# Mutating a minibinder against a Micromonosporaceae zinc finger protein

Our target is a zinc finger protein from Micromonosporaceae, or possibly one domain of it.

Target sequence: MTNGANTPAGDRPYRQDPVLGWGDDVASWPWEPWLEHEVQLGWRKAGNCPYCEHPMTVHQTRQRYTSSVEWKHAQCNCGYPHEGRPTDEPVKGCGQQADIRAAAS

Starting binder: GSYDLNIVMTEVGNIVTIEIDTKKGDRYEMIFDKDKGLIDASYKGNDKIMKELIKNVKDLVKKMKGKKVDEKKIKKKIRKVFKELNQ

This is the structural model for those sequences.
Amino acid sequence: MTNGANTPAGDRPYRQDPVLGWGDDVASWPWEPWLEHEVQLGWRKAGNCPYCEHPMTVHQTRQRYTSSVEWKHAQCNCGYPHEGRPTDEPVKGCGQQADIRAAAS
Amino acid sequence: GSYDLNIVMTEVGNIVTIEIDTKKGDRYEMIFDKDKGLIDASYKGNDKIMKELIKNVKDLVKKMKGKKVDEKKIKKKIRKVFKELNQ
Repeated sequence: MTNGANTPAGDRPYRQDPVLGWGDDVASWPWEPWLEHEVQLGWRKAGNCPYCEHPMTVHQTRQRYTSSVEWKHAQCNCGYPHEGRPTDEPVKGCGQQADIRAAAS
Repeated sequence: GSYDLNIVMTEVGNIVTIEIDTKKGDRYEMIFDKDKGLIDASYKGNDKIMKELIKNVKDLVKKMKGKKVDEKKIKKKIRKVFKELNQ
């Protein structure tokens, strides 16, 4: 039942070891303005996680003061259960993460 | 002054965003909704620090529902987490 090769993507176990191409796939999603009450808080992208296929997001806040950030750390935040995820894991996703190119200002 | 942490906060309506950079290059990002709690987070850094940040800041932001957040109080709590975890 839990054989990884035959497991539907949504039931895949928590995995921190990078899956080939995960970062490139997430990086390919377009950055869109992230607006609240007509104020731009920054940039947002959304898509299905390339490993678990659950919806996930990446938010980049508007940098104002100190950093010309070239890279944004992206981390699956799908919120779905994944076998093996520590109960105290602060970010509730599938375990996949990568640095991706930051949104342009 | 000594600037071990760079903390950038924004608040629009119920949404509070917090971005933390350390001199070591660690980065912690949290996005809260005052009603719903944590709605997004990502980090490159210490797992224990991230856990404590989410725990302590979530409580503060929720208590500030219905009013502007006390940015100084939140930043003070953040710096305390880093200090207590010896970073």

All the structures here are computed, and every effect on binding is a prediction that no experiment has checked.

## L38D

We begin with L38D, in the binder's fourth strand, and the predicted effect is neutral. The leucine only grazes target Pro90, and the aspartate finds no lasting partner, so there seems little at stake here. Binder Glu19 and Ser42 lose hydrogen bonds at no evident cost. The starting sequence remains our working design.

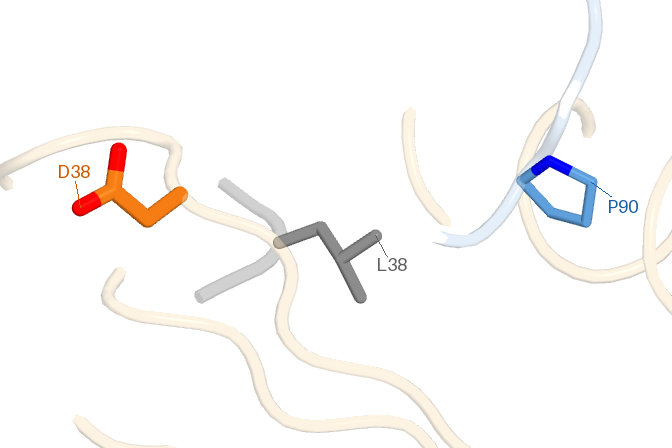
L38D is shown near target Pro90, with the old side chain in gray, the new one in orange and the target in blue. In every panel, a dashed line is a polar contact in that particular model; some don't hold up in repeat predictions, and the text doesn't count them.

## M9I and D40Y

The mutant carrying M9I and D40Y outperforms the working design in silico. Binder Asp40, in the fourth strand, hydrogen-bonds to target His59 and Asn77. Tyrosine instead lies against target Val58 and His59, with hydrogen bonds to the His59 backbone and to Lys72.

Position 9, in the first strand, makes no stable target contact with either side chain. That makes the tyrosine the likelier contributor, but we cannot separate the two mutations. Both go forward.

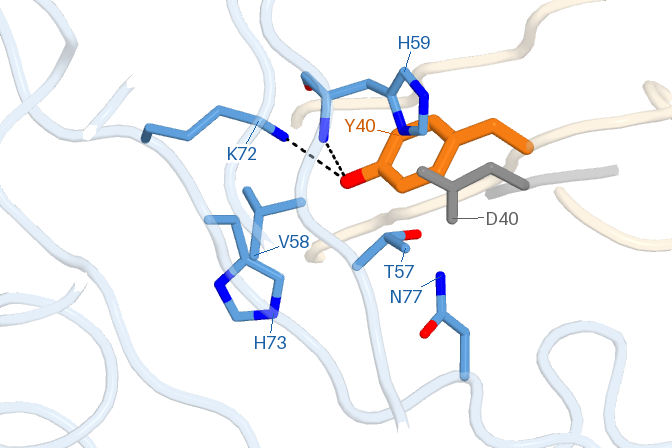
D40Y is shown with target Val58, His59, Lys72 and Asn77.

## E29F and S42N

Next come E29F and S42N, which leave us about level by the score. In the third strand, phenylalanine gives up a salt bridge to target Lys72 and rests on target His59 and Thr61. In the fourth, asparagine keeps serine's hydrogen bond to the backbone of target His73 and also presses against that residue. Binder Glu19 takes over the salt bridge, so gains and losses may cancel. We keep neither mutation.

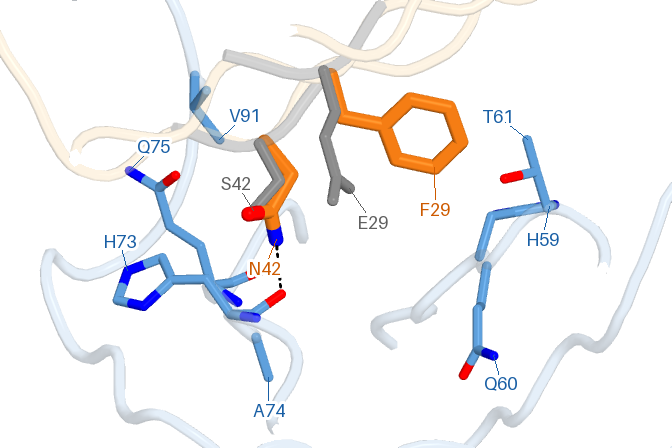
S42N and E29F appear with target His59, Thr61, His73 and Gln75.

## E19D

For E19D, in the second strand, the predicted effect is positive. Glutamate and aspartate both hydrogen-bond to target Thr61, so the contacts do not explain the gain. One possibility is that the shorter side chain gives up less freedom of movement in making that bond. Because this mutation comes alone, we can credit it, and Asp19 joins the working design.

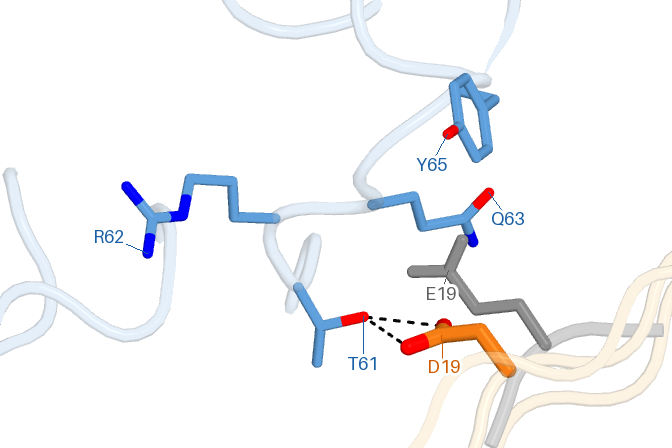
E19D is drawn beside target Thr61, Arg62, Gln63 and Tyr65.

## E29M and Y40N

Now take E29M with Y40N, a mutant that is inferior by the score. Binder Met29 loses the salt bridge to target Lys72 and only skims the surface. Binder Asn40 hydrogen-bonds to target Thr57, His59 and Asn77, but lacks the tyrosine's packing against Val58 and His59. Polar groups must shed water to form such bonds, so they may earn little, though either mutation could be responsible. The working design stays as it is.

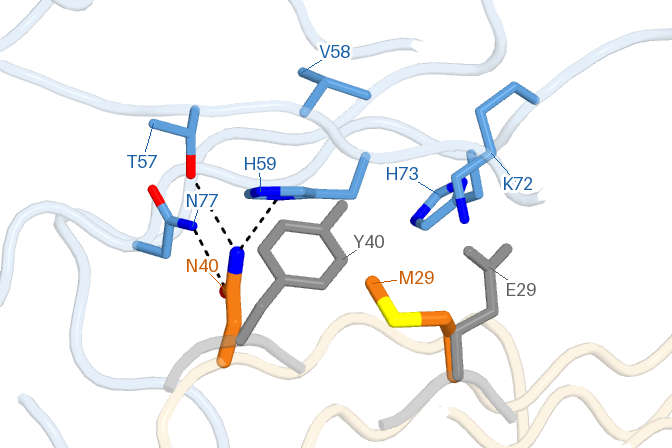
Y40N and E29M are shown among target Thr57, Val58, His59, Lys72 and Asn77.

## D19H and M50Y

With D19H and M50Y, the mutant underperforms in silico by a wide margin. Binder His19 leaves target Thr61 and engages Gln63. In the first helix, Tyr50 sits on target Pro90 as the methionine does, but binder Tyr43 loses its contact with that proline and its hydrogen bond to target Glu89. Perhaps the new ring crowds Tyr43, or perhaps the small acid at 19 is missed. We set both mutations aside.

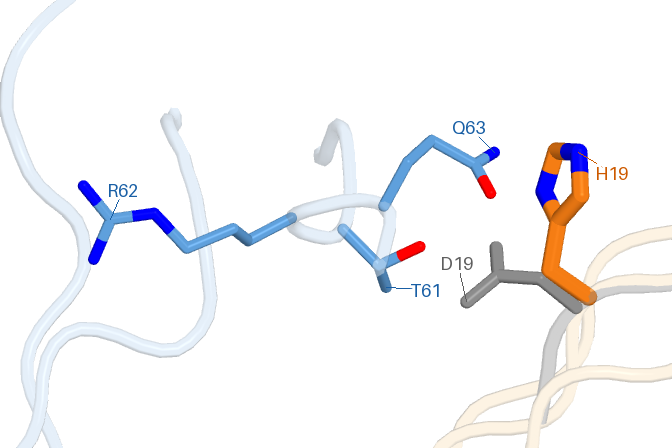
D19H appears alongside target Thr61, Arg62 and Gln63.

## E29M and D47K

Here E29M returns with D47K, and the pair is superior by the score. Binder Asp47, in the first helix, holds a negative charge close to target Glu89. Lysine removes that mismatch, forms a salt bridge with target Asp88, and stretches along Asp88, Glu89 and Pro90. Binder Met29 trades the salt bridge to target Lys72 for packing on His59.

Putting a positive charge beside an acidic loop is an appealing explanation, although no mutant tests it alone. Both mutations enter the working design.

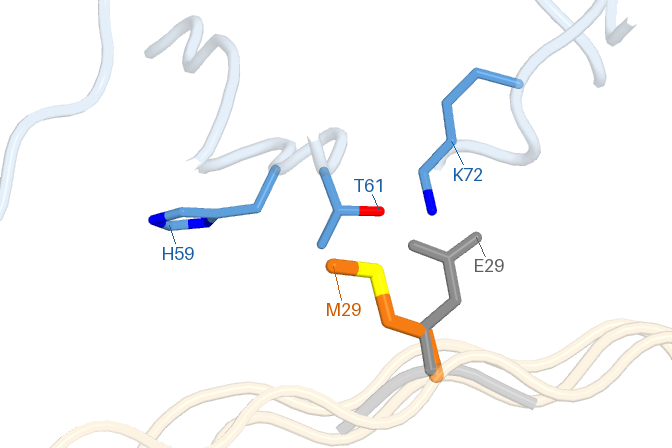
E29M is drawn with target His59, Thr61 and Lys72.

## V12E and K51E

Together, V12E and K51E make little difference in silico. In the first strand, Glu12 keeps valine's contacts with target Val39 and Leu41 but loses Glu36. In the first helix, Glu51 replaces a salt bridge to target Asp88 with a pairing of like charges. You might expect a penalty, and the contacts do not clearly explain its absence, though binder Ser42 regains a hydrogen bond. Neither mutation is retained.

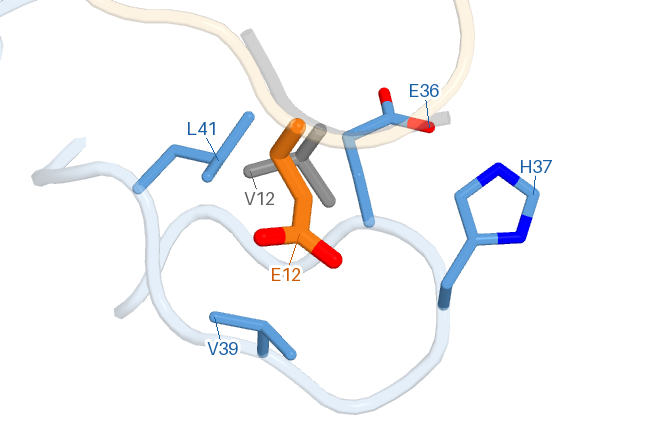
V12E is shown with target Glu36, His37, Val39 and Leu41.

## N6Y and I54K

The predicted effect of N6Y with I54K is neutral. Binder Asn6, in the first strand, merely brushes target Thr66, and tyrosine makes no lasting contact. In the first helix, Lys54 reaches target Pro90 more fully than isoleucine does and hydrogen-bonds to its backbone. Meanwhile, binder Tyr43 loses its backbone bond to target His73, which may offset the gain. We move on without either mutation.

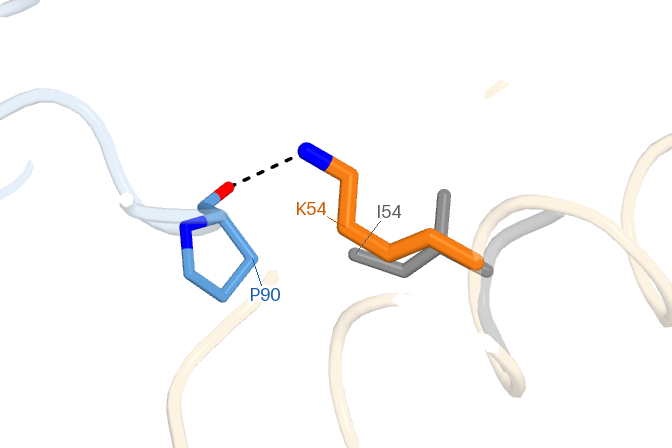
I54K appears next to target Pro90.

## I31Q

On its own, I31Q underperforms the working design in silico. This third-strand isoleucine nestles against target Trp34 and His59. Glutamine touches both and even adds a hydrogen bond to His59, but binder Thr17 loses contact with target Trp34, and binder Ile15 with target Glu36. We can infer that a branched, nonpolar side chain suits these rings better and supports the packing around them. Ile31 stays.

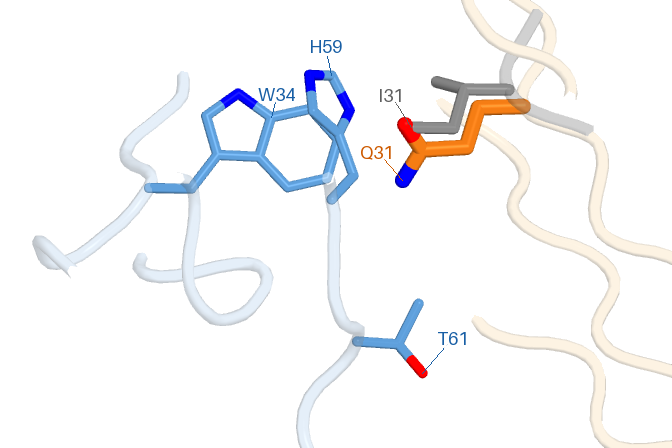
I31Q is drawn with target Trp34, His59 and Thr61.

## R27K

By the score, R27K is roughly equal to the working design. Binder Arg27, in the third strand, hydrogen-bonds to the backbone of target Trp71 and forms a salt bridge with target Asp99. Lysine makes neither interaction and only grazes Trp71. These bonds apparently add little, perhaps because water competes for them. We keep the arginine.

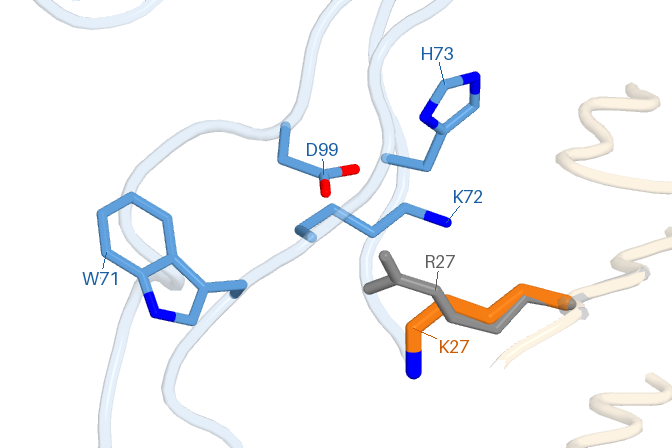
R27K is shown near target Trp71, Lys72, His73 and Asp99.

## Y40R and Y43Q

When Y40R and Y43Q replace two fourth-strand tyrosines, the predicted effect is strongly negative. Binder Tyr43 makes backbone hydrogen bonds to target His73 and Gln75, packs against Gln75, Glu89, Pro90 and Val91, and also hydrogen-bonds to Glu89. Glutamine retains only a faint touch on His73 and Gln75.

Binder Arg40 still lies on target His59 and bonds to Thr57, though it loses Val58. The broader loss at 43 suggests that this ring helps seat the strand, but the mutations are not tested separately. Both tyrosines remain.

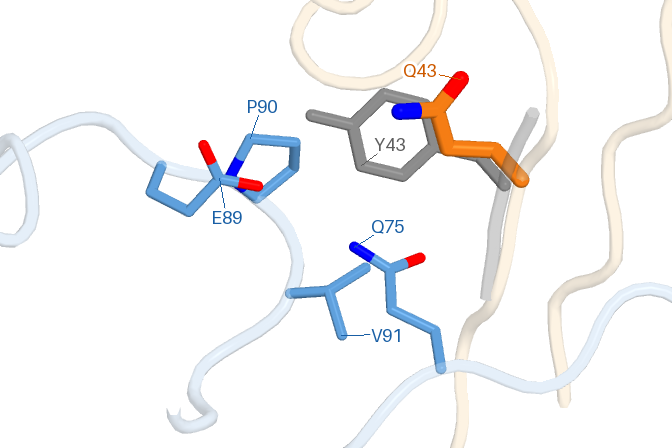
Y43Q appears with target Gln75, Glu89, Pro90 and Val91.

## K44R

K44R, also in the fourth strand, performs about the same in silico. Arginine, like lysine, leans on target His73 and forms a salt bridge with target Asp99. Either long, positive side chain seems to serve, and the working design keeps Lys44.

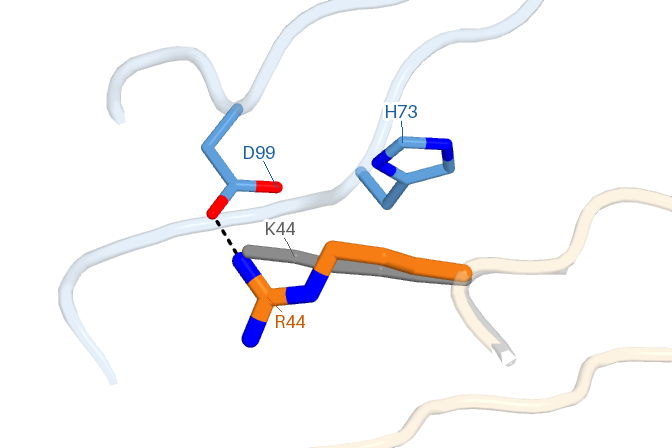
K44R is drawn beside target His73 and Asp99.

## T17Q

The T17Q mutant is inferior by the score. In the second strand, threonine fits against target Trp34 and Thr61. Glutamine adds hydrogen bonds to Thr61 but leaves Trp34, and the binder settles differently. Binder Asp19 loses its own bond to target Thr61, while binder Val12 and Ile15 lose target Val39 and Glu36, respectively. Other contacts form, yet the longer side chain appears to disturb more than it supplies. Thr17 is retained.

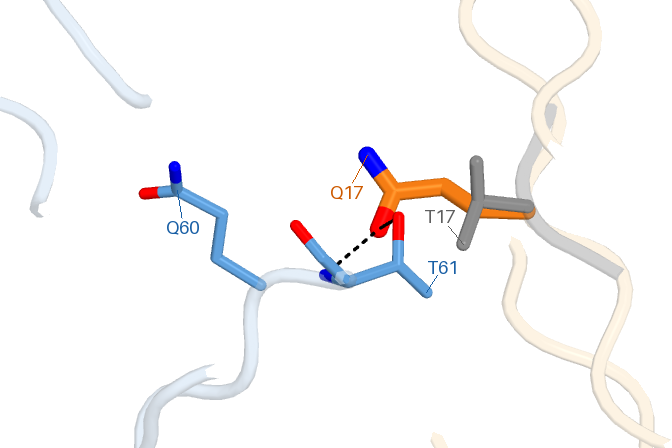
T17Q is shown with target Gln60 and Thr61, with the old binder laid onto the new pose.

## R27P and Y40A

R27P combined with Y40A has a neutral predicted effect. Binder Pro27 loses the bonds to target Trp71 and Asp99, and binder Ala40 scarcely reaches target His59. Binder Ser42 gains a hydrogen bond to target Lys72, but the contacts hardly explain such tolerance. So we should be cautious about Tyr40: at least in this combination, its ring is dispensable. Neither mutation goes forward.

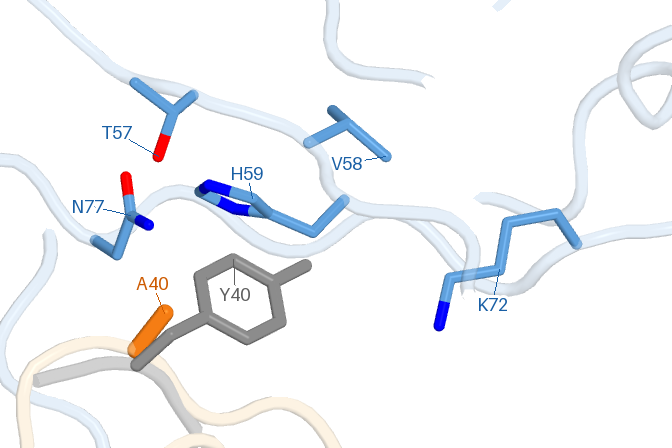
Y40A appears with target Thr57, Val58, His59, Lys72 and Asn77.

## S42N and I54Y

With S42N and I54Y, the mutant is on a par with the working design in silico. Where binder Ser42 makes only light contact, asparagine hydrogen-bonds to target Gln75 and the His73 backbone. However, binder Tyr43 loses its backbone bond to His73, so this may simply be an exchange. Binder Tyr54 gives up isoleucine's slight contact with target Pro90. We adopt neither.

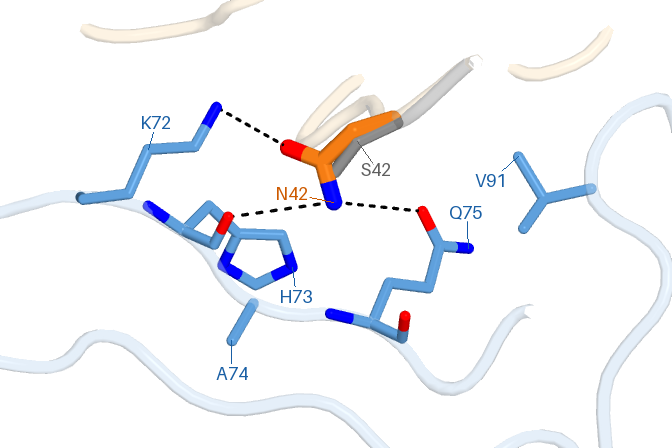
S42N is drawn among target Lys72, His73, Ala74, Gln75 and Val91.

## The design with M9I, E19D, E29M, D40Y and D47K

The best design overall carries M9I, E19D, E29M, D40Y and D47K. It is far superior to the start by the score, and its interface is predicted with confidence.

Final binder: GSYDLNIVITEVGNIVTIDIDTKKGDRYMMIFDKDKGLIYASYKGNKKIMKELIKNVKDLVKKMKGKKVDEKKIKKKIRKVFKELNQ

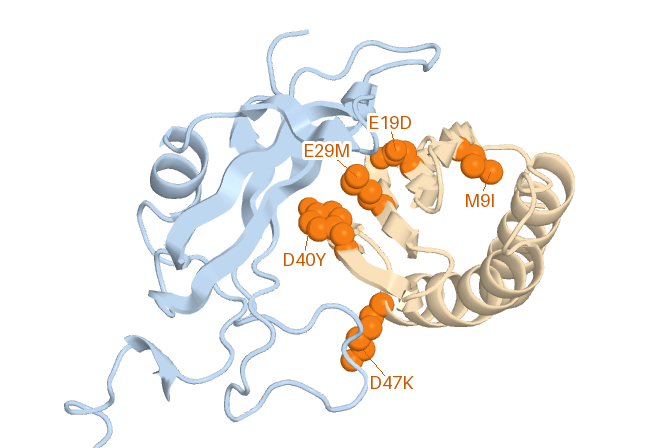
The whole complex shows the target in pale blue and the binder in pale orange, with side chains that differ from the start as orange spheres.

So what does this target want? Around target Trp34, His59 and Thr61, the predictions favor compact binder side chains: nonpolar Ile31, small Thr17 and the short acid Asp19. Single mutations support each of these choices. Binder Val12 and Ile15 extend that surface toward target Leu41.

Along target His73 and Gln75 and the loop from Asp88 to Val91, the predictions favor an aromatic Tyr43 on the binder, with positive Lys47 facing the loop's acids, though this evidence comes from paired mutations. Binder Met29 and Tyr40 cover target His59, but both positions accept other side chains in some combinations. Binder position 44 takes lysine or arginine, and positions 27, 42 and 54 appear forgiving.

The predictions argue against glutamine at binder positions 17 and 31, and against the pairs D19H with M50Y, Y40R with Y43Q, and E29M with Y40N. Above all, they favor preserving the packing around target Trp34 and binder Tyr43 over adding hydrogen bonds at its expense.